# A minibinder against the helical face of PyrR

A tyrosine sits amid the charged side chains of one helix of PyrR, a bifunctional bacterial protein. Basic residues lie toward one end of that helix and glutamates toward the other, and a 65-residue minibinder is modelled across this face. The structures and binding changes described here are computational predictions, not experimental observations.

Target sequence: MDSVLLMDEAAIKRALTRISYEILEKNRGVKDIVLVGIKTRGEFLADRIAKRIESIEDTTITSFAIDITNYRDDQEKNGGMIPVKSNLGIAREENYPIDNKYVVLVDDVLYTGRTIRSAMDALIDLGRPKRIGLAVLIDRGHRELPIRADFVGKNIPTSRSETVDVSITEIDDNDQVTLIKED

Starting binder: MSKEEEFEERKKNFIKDLKDRIEILKEMLELIKSGEGDNEKLLKAFFYVTAKQIKKFIELVEFKQ

Structure prediction before any mutation:
């Protein structure tokens, strides 16, 4: 099993800084921006982007995480008995903080697009965003749905036998992106 | 804090922000040369944020008057 370093810590920082700038330009500022990180690594990437935007604009923005485990199966067999909102990390007093907001979903890797579709289902169950954008650190190709990221850290064409491994300090003790080639 | 102290603090922060922006521009030039990302999108984003920083400086000068 061979591995290749695709991004070091500095490259990840530069990519997230660039994404932060692009989001601000797209929205013409911070008004009504909400960042939503897809657990697990998207949560921490979204927090990093939020903090960079707050530093640039000298104001706070809303950022939270979603767990989409219950949305990966589109055909609910038991009429939605699994609580969809139990892992969203939203304060109850802020009911549906995404209504009429520019929501930017954040994930580490865009592959088939199926994770992103599930995340959009979860968001639409939560409220009515004005717009949903997508930021990913890596777009590795092989999309199976018409879903494209609006903000991309790095485009890395891969084969289906390769794996993109994203490590971030918050949970992996280091920042790096590696390509793992399997025979 | 007096208006004079507030102005000096804002000026210090603005200078720091400009220095950070110069470093980001250097990084963006490296990205452009590498062919990674969308160059038009990068430049649009950089100039948009730069224009906002200039507006903040103008507001600081007008507040001083």
């Amino acid at each position: 099993m061979d591995s290749v370093l695709l991004m070091d810590e500095a490259a990840i920082k530069r990519a997230l800084t660039r994404i932060s700038y692009e989001i601000l330009e797209k929205n013409r500022g911070v008004k009504d921006i909400v960042l939503v990180g897809i657990k697990t690594r998207g949560e921490f990437l979204a927090d990093r982007i939020a903090k960079r935007i707050e530093s640039i604009e000298d104001t706070t923005i809303t950022s939270f995480a979603i767990d989409i485990t219950n949305y990966r199966d589109d055909q609910e067999k038991n009429g939605g008995m699994i609580p969809v909102k139990s892992n969203l990390g939203i304060a109850r007093e802020e009911n549906y903080p995404i209504d009429n907001k520019y929501v930017v979903l954040v994930d580490d890797v865009l592959y088939t697009g199926r994770t992103i579709r599930s995340a959009m289902d979860a968001l639409i169950d939560l409220g009515r965003p004005k717009r949903i954008g997508l930021a990913v650190l890596i777009d590795r190709g092989h999309r199976e749905l018409p879903i494209r990221a609006d903000f991309v850290g790095k485009n890395i064409p891969t084969s289906r036998s390769e794996t993109v491994d994203v490590s971030i300090t918050e949970i992996d003790d280091n920042d790096q992106v590696t390509l793992i080639k399997e025979d | 804090m007096s208006k004079e102290e507030e102005f000096e603090e804002r000026k210090k922060n603005f200078i720091k922000d400009l220095k950070d922006r110069i470093e980001i521009l250097k990084e963006m030039l490296e990205l452009i040369k590498s062919g990674e990302g969308d160059n038009e999108k990068l430049l649009k984003a950089f100039f948009y944020v730069t224009a906002k920083q200039i507006k903040k400086f103008i507001e600081l000068v007008e507040f001083k008057q």

That tyrosine is target Y21. Target residues are always labelled as such, and all others belong to the binder. Each step is compared with the parent sequence, the best design up to that point.

## Helix 2 and the target's glutamates

For R21V, L42P, K52E and K56I together, the predicted outcome is a loss of affinity. In the parent, L42 rests on target R18, K52 pairs with target E57, and K56 hydrogen-bonds to the backbone of target I56, while R21 only grazes the tyrosine. The variant cannot be placed reliably. Proline in a helix and glutamate facing glutamate are both plausible causes.

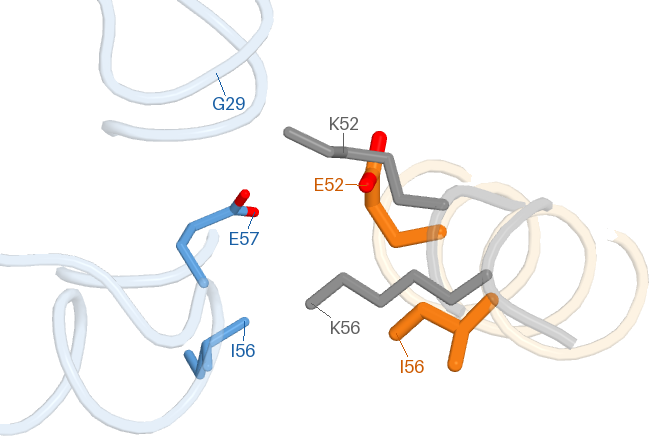
K52E and K56I overlaid on the parent's pose near target G29, I56 and E57, with old side chains gray, new ones orange and target residues blue. Here and below, any dashes link polar atoms that lie close in one sampled model; only those that persist from model to model count as bonds in the text.

According to the structural model, combining D17S, D20A, M28L and K41R increases binding, and all four are kept. L28 reaches target Y21, where methionine had no stable contact. R41 retains lysine's contacts with target E22, F151 and the D150 backbone, and adds a salt bridge to that glutamate. Either could explain the gain, as positions 17 and 20 stay off the target.

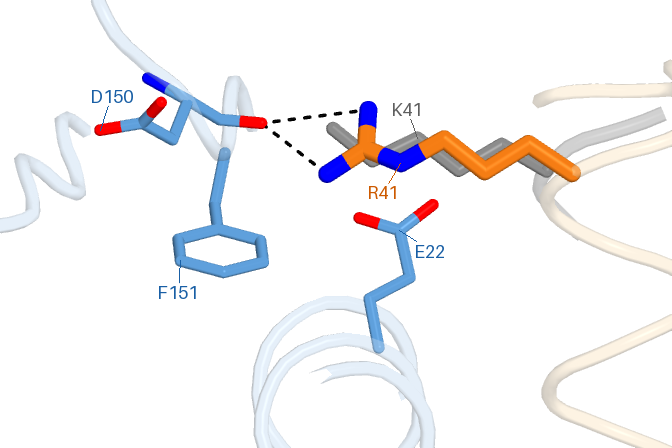
K41R beside target E22, D150 and F151.

## Helix 1 and the basic patch

What L31Q produces is tighter predicted binding, so it joins the parent sequence. Leucine lay against target R14, R18 and Y21; glutamine keeps only the arginines, and E27 gains a hydrogen bond to target T17. A polar amide probably suits this charged patch better, even though K52 loses its salt bridge to target E57.

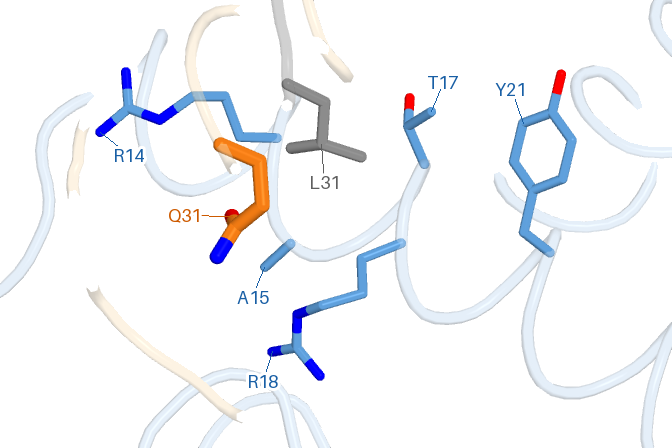
L31Q among target R14, A15, T17, R18 and Y21.

With E27P, L42V and Y48W, the prediction is a large loss of affinity. No dependable pose emerges. Proline removes the carboxylate that engaged target T17 and R52 and may distort helix 1. Valine shortens the side chain facing target R18, and tryptophan enlarges the ring beside target E25 and R28.

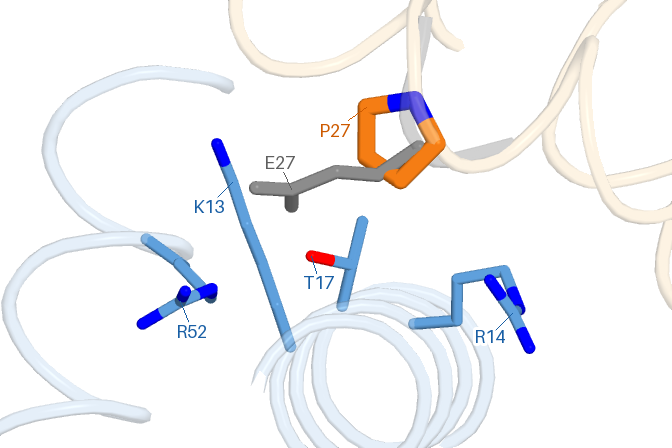
E27P with target K13, R14, T17 and R52.

## Around the central tyrosine

The model has N13R, N39Q and R41K increasing binding, and they carry forward. Neither 13 nor 39 touches the target steadily. The binder shifts, and the restored lysine meets target Y21 and E25 in place of target E22 and D150, while A20 and I24 settle against target S55. Since both directions of the exchange at 41 accompany gains, neither residue is clearly superior.

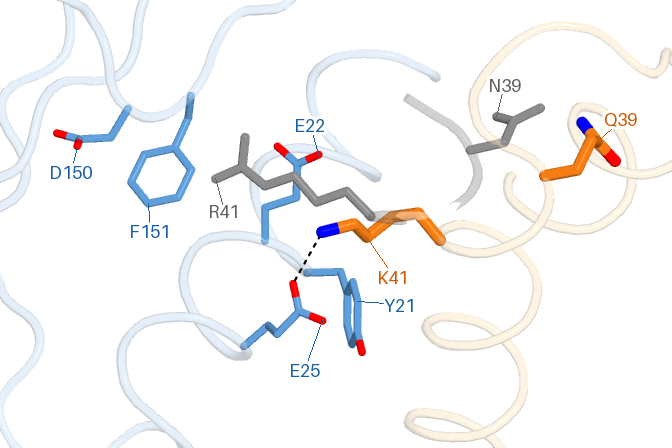
R41K and N39Q with target Y21, E22, E25, D150 and F151.

I22M, I24A and I58K produce much weaker predicted binding. I24 had lain against target R52, S55 and I56, and the variant has no trustworthy pose. I22 and I58 made no lasting target contact, so replacing them may instead disturb the binder's own fold.

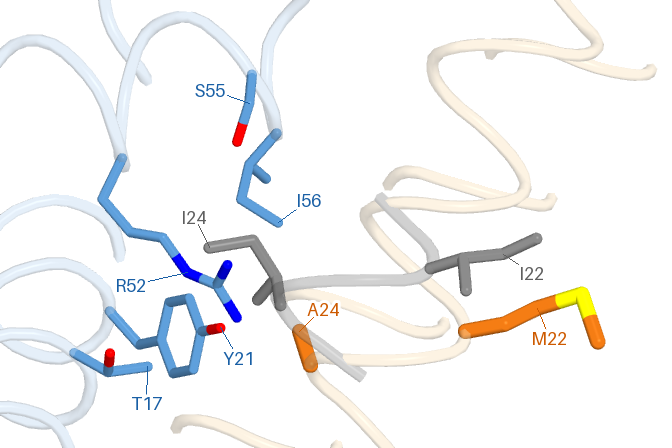
I24A and I22M with target T17, Y21, R52, S55 and I56.

For I24A, L29G and K52L, the predicted outcome is a gain of affinity, making this the new parent. The pose moves again: A24 sits on target Y21, and L52 trades lysine's salt bridge for packing against target I56 and E57. G29 stays off the interface, but R13 now pairs with target D58. Alanine at 24 is evidently acceptable, which suggests that the previous loss depended on its companions.

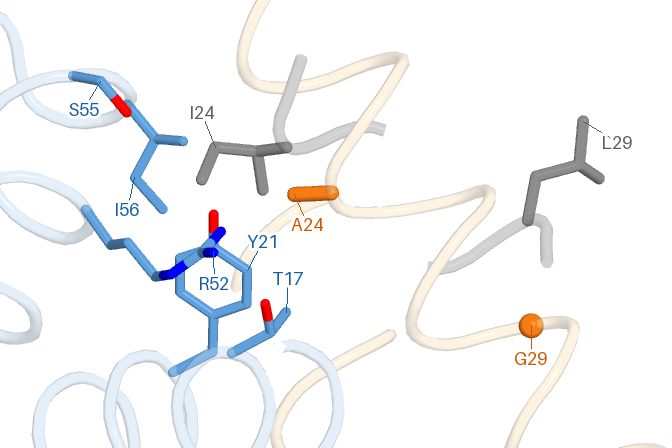
I24A and L29G with target T17, Y21, R52, S55 and I56.

According to the model, R21M, E27L and K41R sharply decrease binding. M21 still touches target I56 but loses the hydrogen bond to its backbone. L27 still touches target T17 but gives up the hydrogen bond there and the salt bridge to target R52. R41 matches the parent's lysine, now back at target E22 and D150, so the lost polar contacts are the likelier cause.

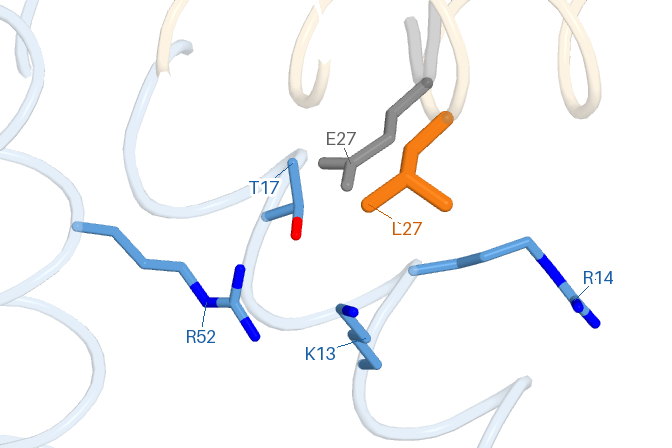
E27L with target K13, R14, T17 and R52.

What A24Y, L42Y and A45H produce is far weaker modelled binding. Y24 adds contact with target R18 and H45 hydrogen-bonds to target E25, but Y42 lets go of that arginine. The binder shifts, and A20 and R21 lose their packing on target S55 and I56. Bulky rings replacing the alanines beside target Y21 probably lever it out of position.

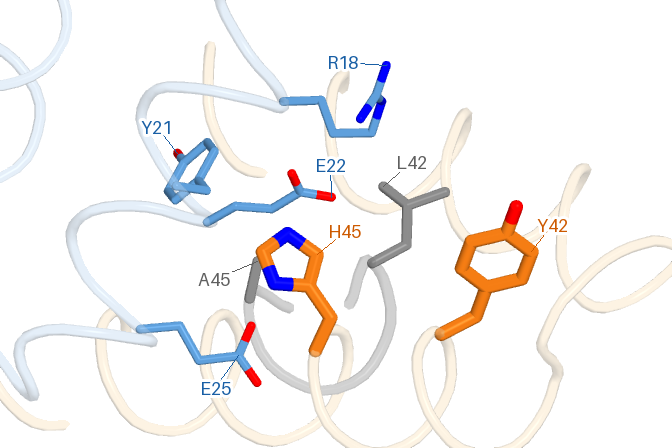
A45H and L42Y with target R18, Y21, E22 and E25.

## Along helix 2 to the acidic edge

For G37R, L52Y and K56R, a large loss of affinity is predicted. In the parent, G37 only brushes target R18, L52 lies on target I56 and E57, and K56 bonds to that glutamate's backbone. With no reliable pose, crowding at 52 and repulsion between R37 and target R18 remain guesses.

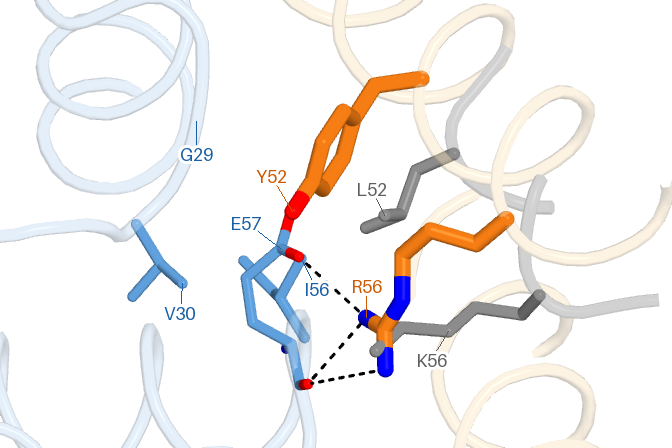
L52Y and K56R with target G29, V30, I56 and E57.

In the model, A20E, L42E and K44R greatly decrease binding. The parent residues meet target S55 and I56, target R18 and target E25, respectively. The charges at 42 and 44 look complementary to their partners, yet no convincing complex forms. Burying carboxylates where alanine and leucine sat may cost more than ion pairing returns.

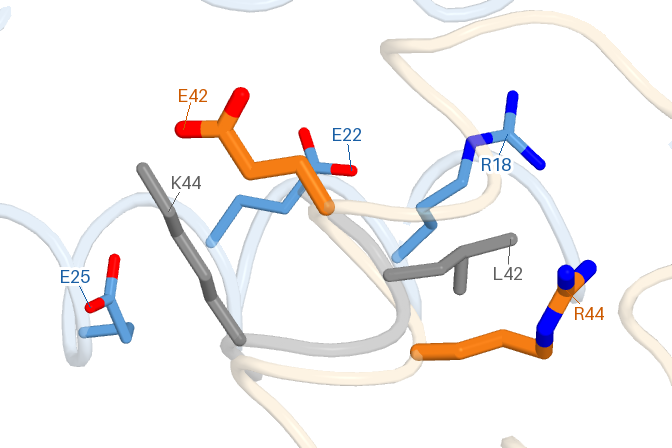
L42E and K44R overlaid on the parent's pose near target R18, E22 and E25.

L52H and K56H produce much weaker computed binding. The binder's placement becomes uncertain. Histidine is probably a poor substitute both for leucine's nonpolar surface against target I56 and for lysine's reach and charge near target E57.

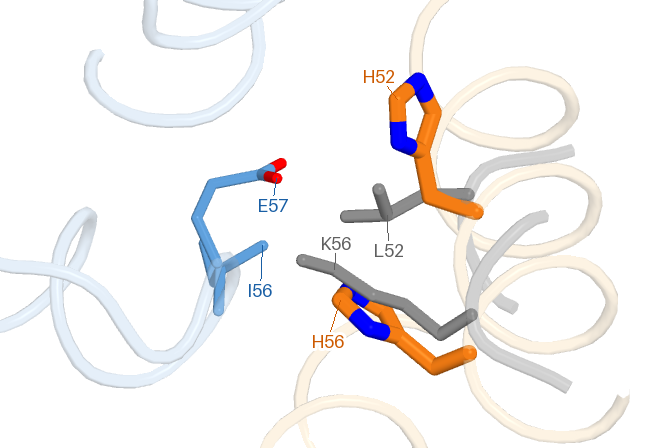
L52H and K56H beside target I56 and E57.

For Y48F and I54Q, the predicted outcome is a gain of affinity, and both are retained. F48 keeps the ring's contacts with target L24, E25, R28 and G29 but lacks the hydroxyl that bonded to target E57. That glutamate now forms a salt bridge with K56, perhaps because it has been freed. Position 54 stays off the target, though an indirect contribution is possible.

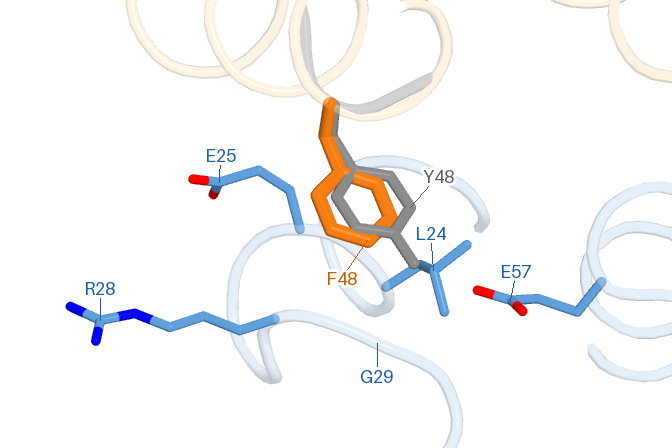
Y48F among target L24, E25, R28, G29 and E57.

According to the model, K41R, L52N and K56D strongly decrease binding. There is no dependable pose to inspect. Arginine at 41 was tolerated earlier, so suspicion falls on a polar asparagine against target I56 and an aspartate that would repel target E57.

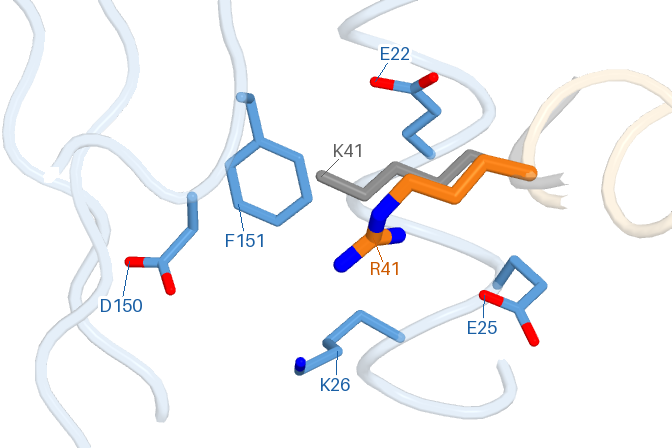
K41R with target E22, E25, K26, D150 and F151.

## Helix 1 and the connecting loop

What R13N and A24T produce is far weaker predicted binding. Asparagine cannot reproduce R13's salt bridge to target D58, and branched threonine may crowd target Y21 where alanine fitted. The variant cannot be positioned with confidence, so neither explanation is established.

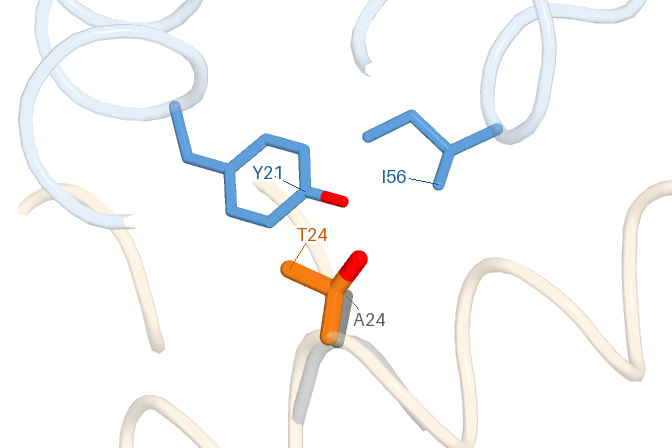
A24T overlaid on the parent's pose near target Y21 and I56.

With R21F, L28I and E36Q, the prediction is a large loss of affinity. Again the pose is unresolved. Phenylalanine cannot hydrogen-bond to the target I56 backbone, isoleucine changes the shape presented to target Y21, and glutamine removes the charge that paired with target R14 and R18.

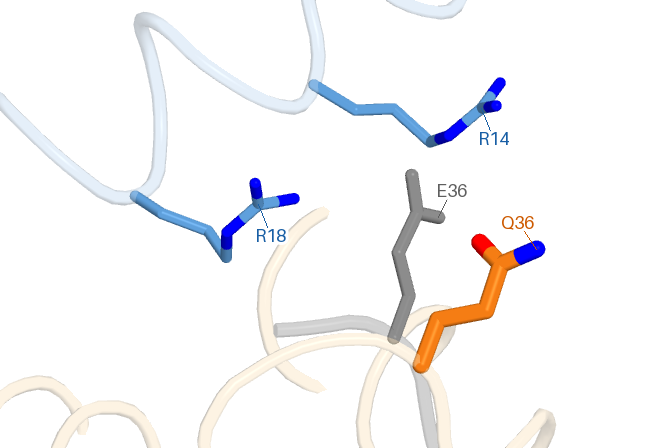
E36Q beside target R14 and R18.

## The whole interface

The best design is the parent established by Y48F and I54Q, which is predicted to bind far better than the start, with a confidently modelled interface. It carries N13R, D17S, D20A, I24A, M28L, L29G, L31Q, N39Q, Y48F, K52L and I54Q.

Final binder: MSKEEEFEERKKRFIKSLKARIEALKELGEQIKSGEGDQEKLLKAFFFVTALQQKKFIELVEFKQ

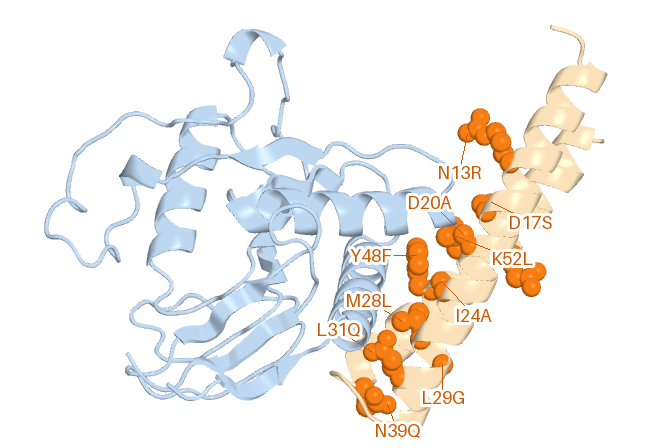
The final complex, with the target pale blue, the binder pale orange and side chains that differ from the start as orange spheres.

The predictions favor a compact nonpolar centre: alanines at 24 and 45 and leucine at 28 around target Y21, with A20 and L52 against target I56. Alongside these, they favor leucine at 42 on target R18 and phenylalanine at 48 near target L24 and R28.

Around that centre, they favor complementary polar groups. E27, Q31 and E36 face the target's basic residues, R13, K41, K44 and K56 face its acidic ones, and R21 hydrogen-bonds to the target I56 backbone. Only glutamine at 31 is tested alone, so the other preferences are inferred from grouped substitutions and contacts.

The modelled losses argue against proline in either helix, bulky rings at 24, 45 or 52, carboxylates at 20 or 42, and removing the charges at 13, 21, 27, 36 or 56.